Our target was a MoaD/ThiS family protein from a candidate division TA06 bacterium. The site spanned several strands, neighbouring loops and the C-terminal tail.

Target sequence: MVRINLDIRLVPDLAKLVGKDEIGFEFEGETIGDMVNELVSKYGAKAREALYDSGGRFDGMIQIILNKEKWIRSDDLSTPLRDDDGVSLMLLIGGG

Starting design, an 84-residue minibinder: MSERRRRAERRARRFKRIARRFQERLEELRRLGLSYTGRKRRRIRRAIEQAELIIAALEKNGMSEEDAAEAEFRFELRTAELRQ

A model of the two together, with the target as the first chain:
């Protein structure tokens, strides 16, 4: 089980659903994909709508930044996370 | 000095220029935000926070050249909208 610090202030629909801009988050598994799956499991269909596109893939409009340093592509969900990692999600604005 | 080293140096200078342009836009957005309240001010604040994250990633060499160029293009579109 991995525990991270998750900053969602830049995904407004998700922040509104969760009720906070930043949370400690625990999940089973070790990857960003596992984290996303647990977010959807915990927060339900509205979290899925905020995080996935209509084709059922992680939304390419959401950018993942690891430890305020590394820009993680939306197709790199196998990227491992470690305890106390900081993960920021950012909804890109202005298109694709 | 190898071709690889020269390419790395050009890449680093390009990222520095991109980061400087983001910093200039960040300062512009901060000034713009002083003129607004409500929803427009919140949109400006979010754009500022986006720029801060992008700058941090650029300074840590955490982005590919393609990702940096795309991020700058999208951010310039965003700042143009907010200036309207």
């Amino acid at each position: 089980m991995v525990r991270i610090n998750l900053d969602i202030r830049l995904v407004p629909d998700l922040a509104k659903l969760v009720g906070k801009d930043e949370i400690g988050f625990e999940f089973e598994g070790e990857t960003i994909g596992d984290m996303v799956n647990e977010l959807v499991s915990k927060y339900g269909a509205k979290a899925r709508e905020a995080l996935y596109d209509s084709g059922g893939r992680f939304d390419g409009m959401i950018q993942i930044i690891l430890n305020k340093e590394k820009w993680i592509r939306s197709d790199d969900l196998s990227t491992p996370l470690r305890d106390d990692d900081g993960v920021s999600l950012m909804l890109l604005i202005g298109g694709g | 000095m190898s071709e690889r080293r020269r390419r790395a140096e050009r890449r680093a200078r390009r990222f520095k220029r991109i980061a400087r342009r983001f910093q200039e836009r960040l300062e512009e957005l901060r000034r713009l935000g002083l003129s607004y309240t409500g929803r427009k001010r919140r949109r400006i604040r979010r754009a500022i926070e986006q720029a801060e994250l992008i700058i941090a990633a650029l300074e840590k060499n955490g982005m590919s050249e393609e990702d940096a160029a795309e991020a700058e293009f999208r951010f310039e579109l965003r700042t143009a909208e907010l200036r309207q």

Nobody measured binding here; every structure and outcome was a computed prediction. All substitutions were made in the binder, each trial building on the best design so far, which we'll call the parent.

## Trial 1

We began with p.Leu53Tyr and p.Arg74Val. Leu53, in helix 2, rested on target Ser88; Arg74, in helix 3, grazed the target's tail. This binder was predicted to engage far less tightly than the parent, and no reliable pose emerged. Tyrosine may have been too bulky, but either substitution could have been responsible.

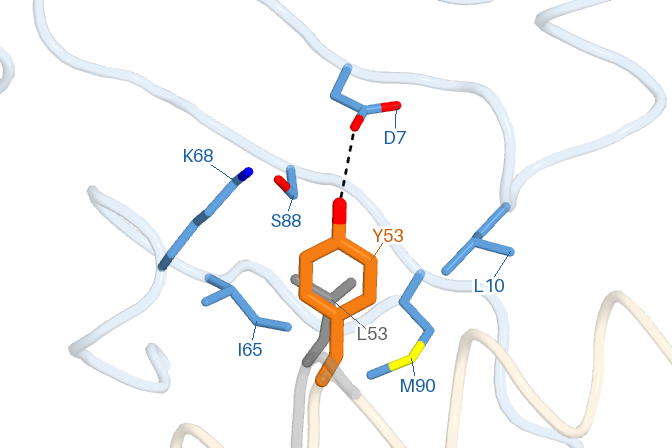
Position 53 in p.Leu53Tyr near target Leu10, Ser88 and Met90, with the old side chain gray, the new one orange and target residues blue. In every panel, a dashed line is a polar contact in that particular model; the description keeps to bonds found in a majority of the models.

## Trial 2

Next came p.Ala57Val in helix 2, where alanine only brushed target Lys68, Glu69 and Trp71. This substitution greatly strengthened predicted binding and gave us a new parent. Valine packed against target Ile65, Glu69 and Lys70, probably filling space that alanine had left empty.

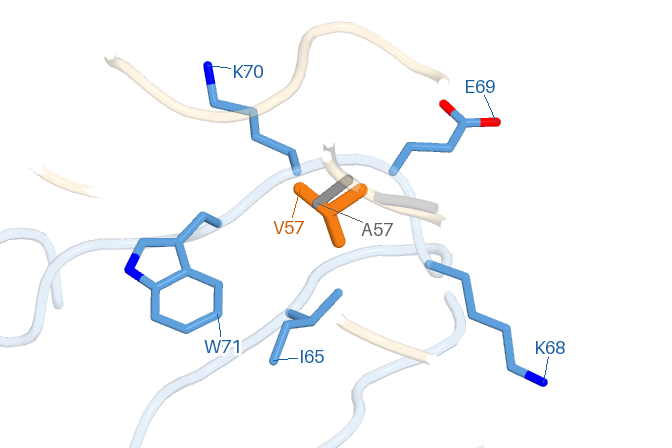
The p.Ala57Val substitution with target Ile65, Glu69 and Lys70.

## Trial 3

Here p.Gln50Asn accompanied p.Leu53Lys. Gln50 lay against target Leu10 and Met90 and hydrogen-bonded to the Leu91 backbone; Leu53 now touched target Ile65 and Lys68. For this pair, predicted binding was far lower, with no dependable pose. Asparagine's shorter reach, or a positive charge beside target Lys68, might explain it.

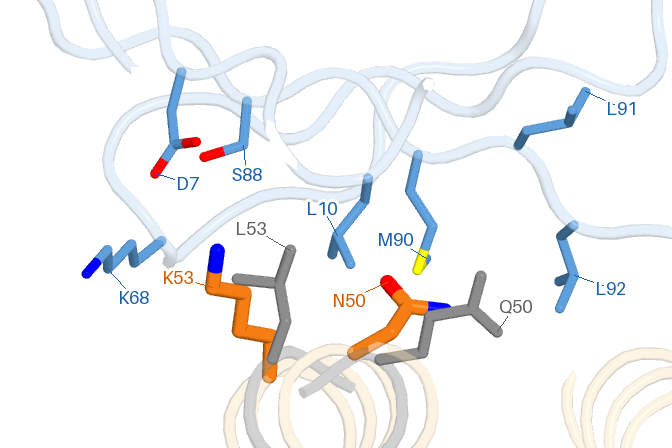
The p.Gln50Asn and p.Leu53Lys variant laid onto the parent's pose, near target Leu10, Lys68 and Met90.

## Trial 4

Then p.Gln50Val changed that hydrogen-bonding glutamine alone. The binder ended up binding about as well in the model, and the parent stayed. Valine kept the packing on target Leu10 and Met90 without the hydrogen bond, suggesting that nonpolar contact could suffice.

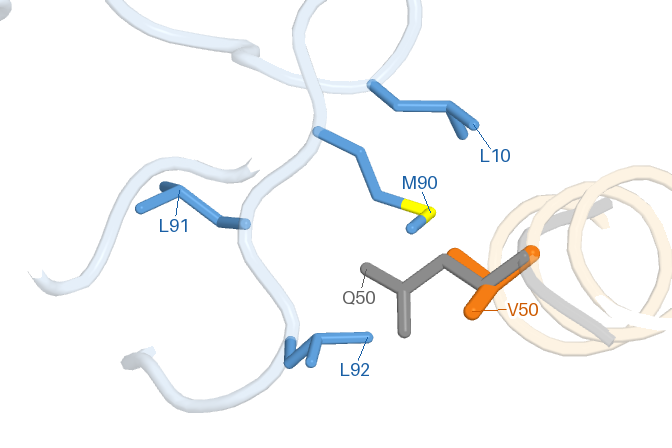
The p.Gln50Val substitution with target Leu10, Met90 and Leu91.

## Trial 5

In helix 2, p.Arg46Val replaced an arginine lying against target Leu10 and Pro12. Introducing it left predicted binding intact, and it was not kept. Valine scarcely reached Leu10, so the arginine's packing apparently contributed little.

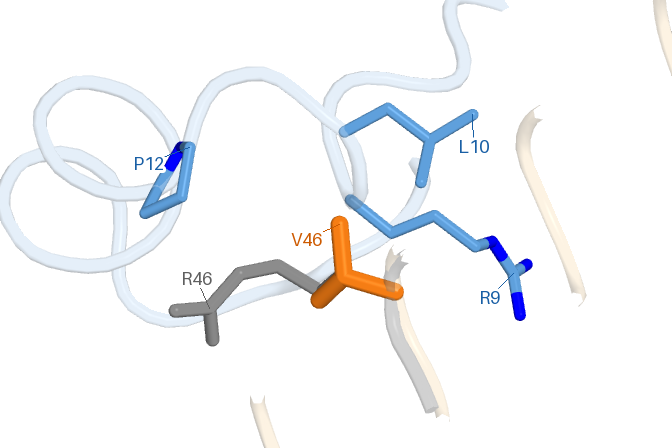
The p.Arg46Val substitution with target Leu10 and Pro12.

## Trial 6

We then had p.Val57Ala with p.Ala71Val. Val57 sat against target Ile65, Glu69 and Lys70, and Ala71, in helix 3, against target Trp71. The computed verdict was a severely impaired binder. Val71 still met the tryptophan, but Ala57 only skimmed the target. Undoing trial 2 was a plausible cause, though this pair could not establish that.

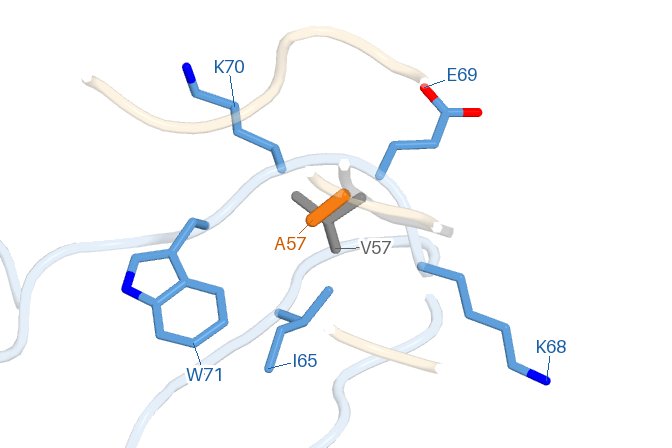
The p.Val57Ala substitution with target Ile65, Glu69 and Lys70.

## Trial 7

In helix 2, p.Glu49Asp shortened a side chain that grazed target Arg9 and Leu10. This binder was predicted to engage as tightly as the parent, which remained in place. Aspartate settled against Leu10, evidently to little benefit.

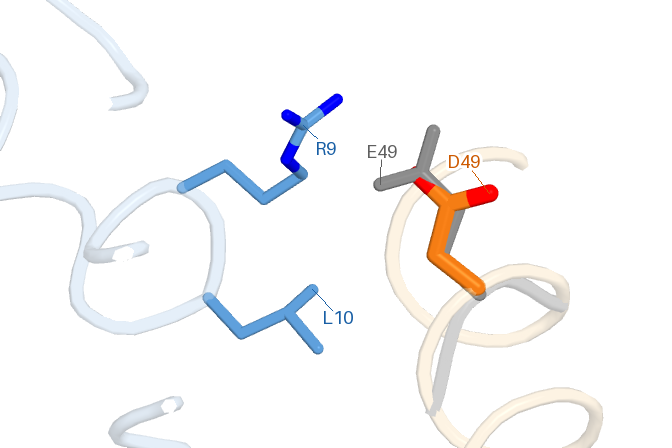
The p.Glu49Asp substitution with target Arg9 and Leu10.

## Trial 8

Now p.Glu49Asp returned alongside p.Arg78Asp in helix 3. Glu49 had little hold on the target, and Arg78 only brushed target Leu91 and Ile93. The pair strengthened predicted binding, and both were carried forward.

Asp49 packed on target Leu10 and Asp78 on Ile93. Binder Arg74 gained hydrogen bonds to the backbone of target Met61 and Leu92, and binder Phe75 met Leu92. Since Asp49 alone had been neutral, Asp78 probably mattered, at least in this combination, perhaps by letting helix 3 settle against the tail.

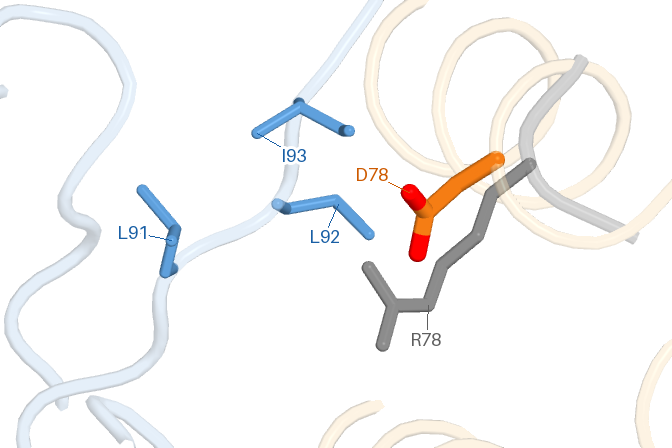
The p.Arg78Asp substitution with target Leu91, Leu92 and Ile93.

## Trial 9

Next, p.Ser64Lys joined p.Phe75His. Ser64, in a loop, had no lasting target contact, while Phe75 leaned on target Leu92. For this variant, predicted binding was much lower, and the pose was uncertain. Polar histidine may have suited the leucine poorly, or lysine may have disturbed the loop.

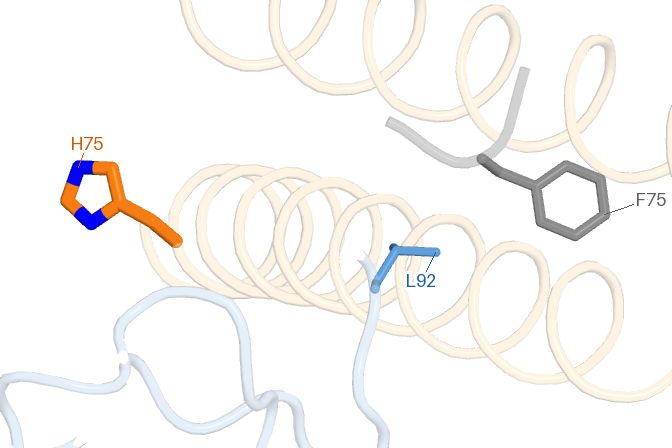
The p.Phe75His substitution near target Leu92, with the variant laid onto the parent's pose.

## Trial 10

In helix 2, p.Lys60Ala trimmed a lysine resting on target Glu69. The modelled binder ended up binding about as well, so we kept the parent. Alanine still touched Glu69, suggesting that the positive charge was dispensable.

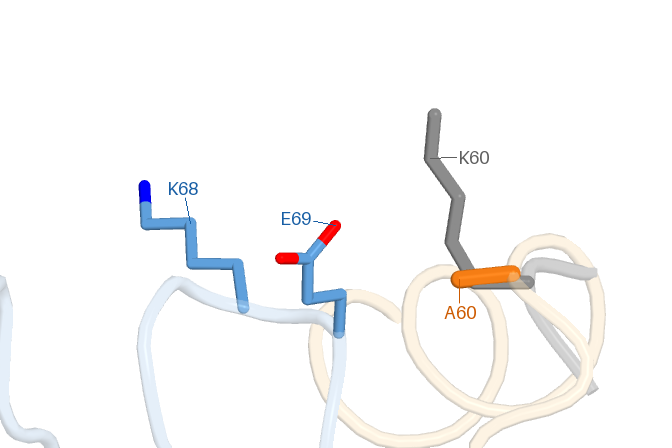
The p.Lys60Ala substitution with target Lys68 and Glu69.

## Trial 11

Here p.Ile54Val came with p.Ala71Pro. Both original residues touched target Trp71, and Ile54, in helix 2, also reached Met90. Introducing the pair sharply lowered predicted binding and left no trustworthy pose. Proline may have distorted helix 3, and the smaller valine may have loosened the packing.

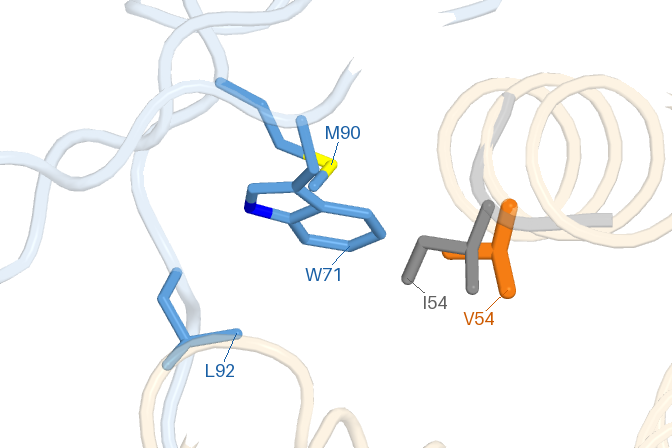
The p.Ile54Val substitution with target Trp71, Met90 and Leu92.

## Trial 12

We revisited p.Val57Ala, alone this time, removing the valine that lay against target Ile65, Glu69 and Lys70. The computed verdict was an equivalent binder, and valine stayed. Alanine made only glancing contact, but binder Leu53 picked up target Ser88 and Met90, and Asp78 hydrogen-bonded to the target's Ile93 backbone. With the trial 8 substitutions present, the interface apparently depended less on valine.

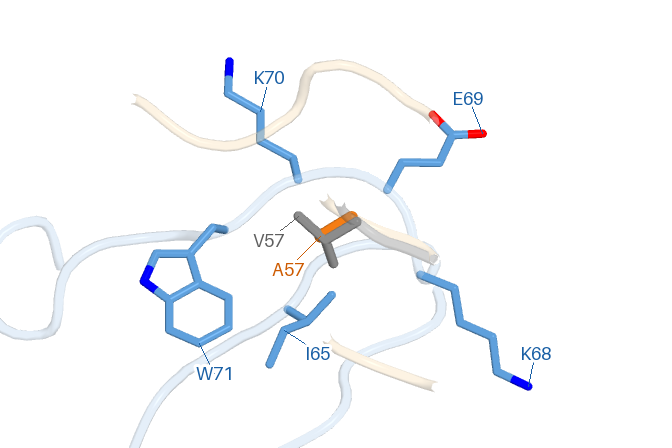
The p.Val57Ala substitution with target Lys68 and Glu69.

## Trial 13

This trial paired p.Leu53Tyr with p.Gly62Trp. Leu53 touched target Ile65 and Lys68, while Gly62, in the loop, made a backbone-to-backbone hydrogen bond with target Trp71. The binder was predicted to engage far less tightly, without a credible pose. Either large ring might have crowded the interface.

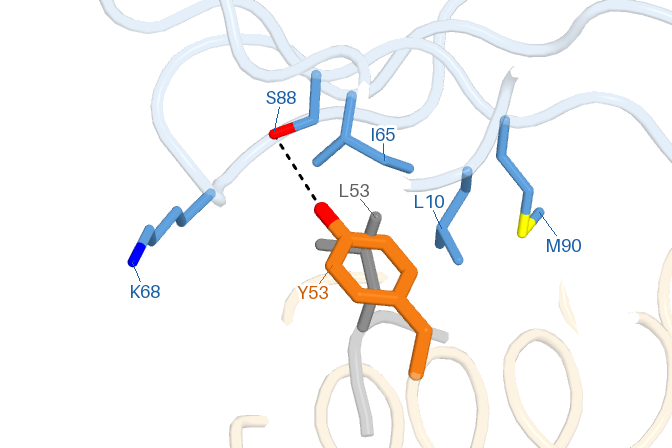
The p.Leu53Tyr substitution with target Ile65, Lys68 and Met90.

## Trial 14

With p.Arg74Met, we replaced an arginine that packed on target Leu92 and hydrogen-bonded to the Met61 and Leu92 backbone. The substitution left predicted binding as it was and was not adopted. Methionine packed on target Leu92 and Ile93, and binder Asp78 gained hydrogen bonds to the tail's backbone, possibly offsetting those lost.

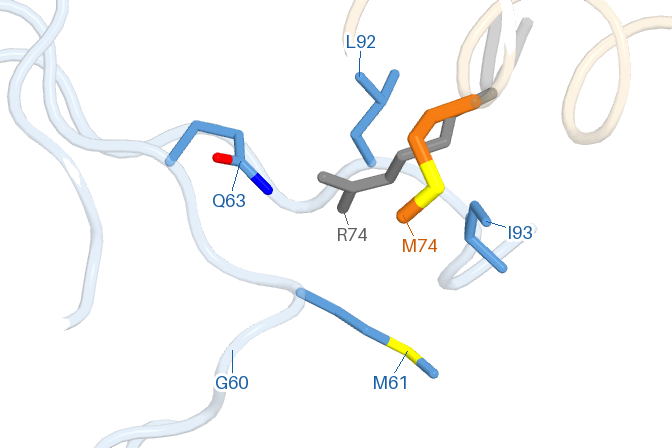
The p.Arg74Met substitution with target Met61, Leu92 and Ile93.

## Trial 15

Then p.Ala71Val, by itself, enlarged the alanine facing target Trp71. For this variant, predicted binding was steady, and the parent stood. Valine kept that contact, so there seemed to be room for it, at least in this background.

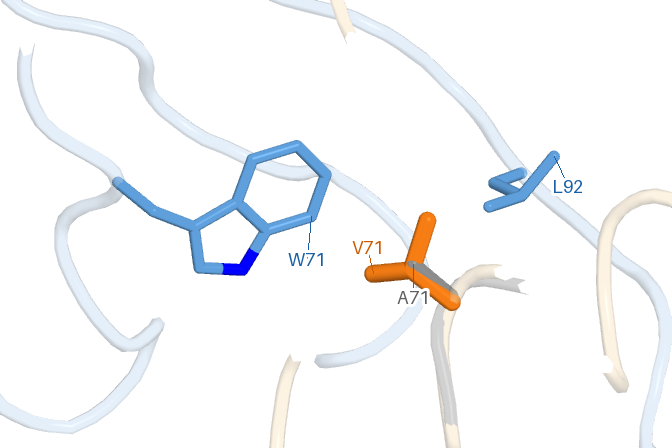
The p.Ala71Val substitution with target Trp71 and Leu92.

## Trial 16

Back beside target Glu69, p.Lys60Met exchanged the lysine for an uncharged chain of similar length. The binder ended up with about the same predicted binding, and lysine stayed. Methionine also rested on Glu69, again suggesting that charge mattered little here.

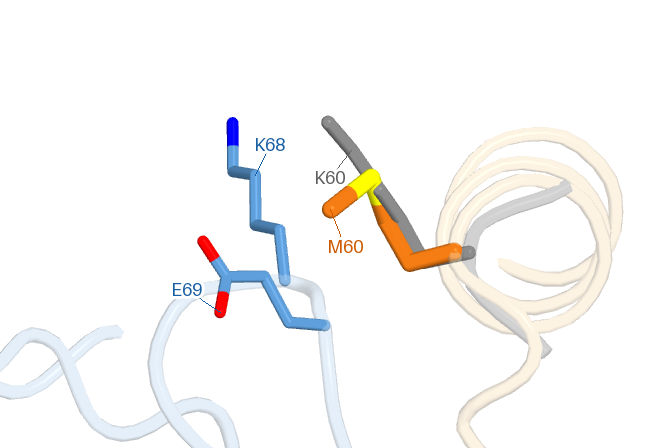
The p.Lys60Met substitution with target Lys68 and Glu69.

## Trial 17

In the loop, p.Gly62Val replaced the glycine whose backbone bonded to target Trp71. Introducing it greatly lowered predicted binding. That hydrogen bond disappeared, and valine merely grazed target Glu69 and Lys70. The loop probably needed glycine's small size or backbone freedom, which would also fit trial 13.

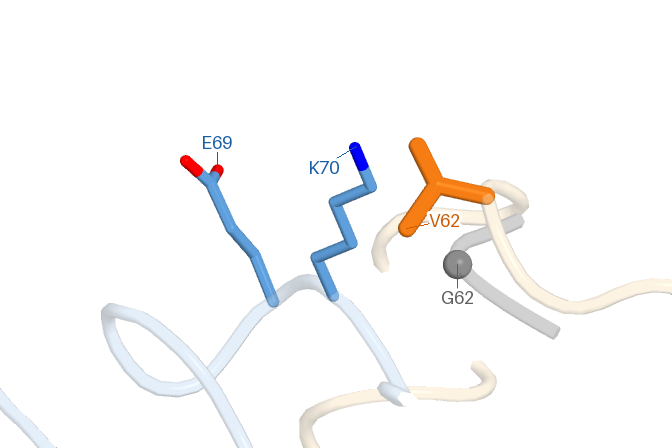
The p.Gly62Val substitution with target Glu69 and Lys70.

## What the predictions favored

The best design came from trial 8 and carried p.Glu49Asp, p.Ala57Val and p.Arg78Asp. It was predicted to bind far better than the start, with a confidently modelled interface.

Final sequence: MSERRRRAERRARRFKRIARRFQERLEELRRLGLSYTGRKRRRIRRAIDQAELIIAVLEKNGMSEEDAAEAEFRFELDTAELRQ

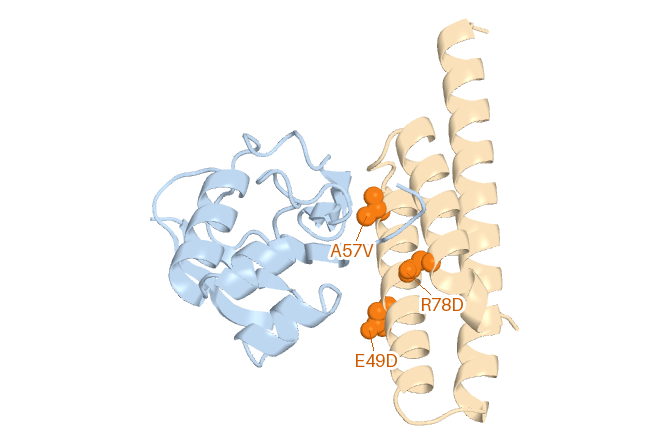
The final complex, with the target pale blue, the binder pale orange and side chains that differ from the start as orange spheres.

So what did this target want? The predictions favored a binder that surrounded target Trp71, with Gly62 bonding to its backbone, Ile54, Met63, Asp67 and Ala71 packing on it, and Asp67 forming a salt bridge to target Arg73. Along helix 2, they favored nonpolar contact: glutamine or valine at 50 against target Leu10 and Met90, and Leu53 and Val57 against target Ile65, although valine mattered less once helix 3 gripped the tail. That grip came from Asp78, Phe75, Leu77 and either arginine or methionine at 74.

Binder positions 46, 49 and 60 tolerated the substitutions tried. The clearest thing to avoid was a bulky side chain in place of Gly62. Tyrosine or lysine at 53, proline at 71 and histidine at 75 also deserved caution, though each fared badly only alongside another substitution.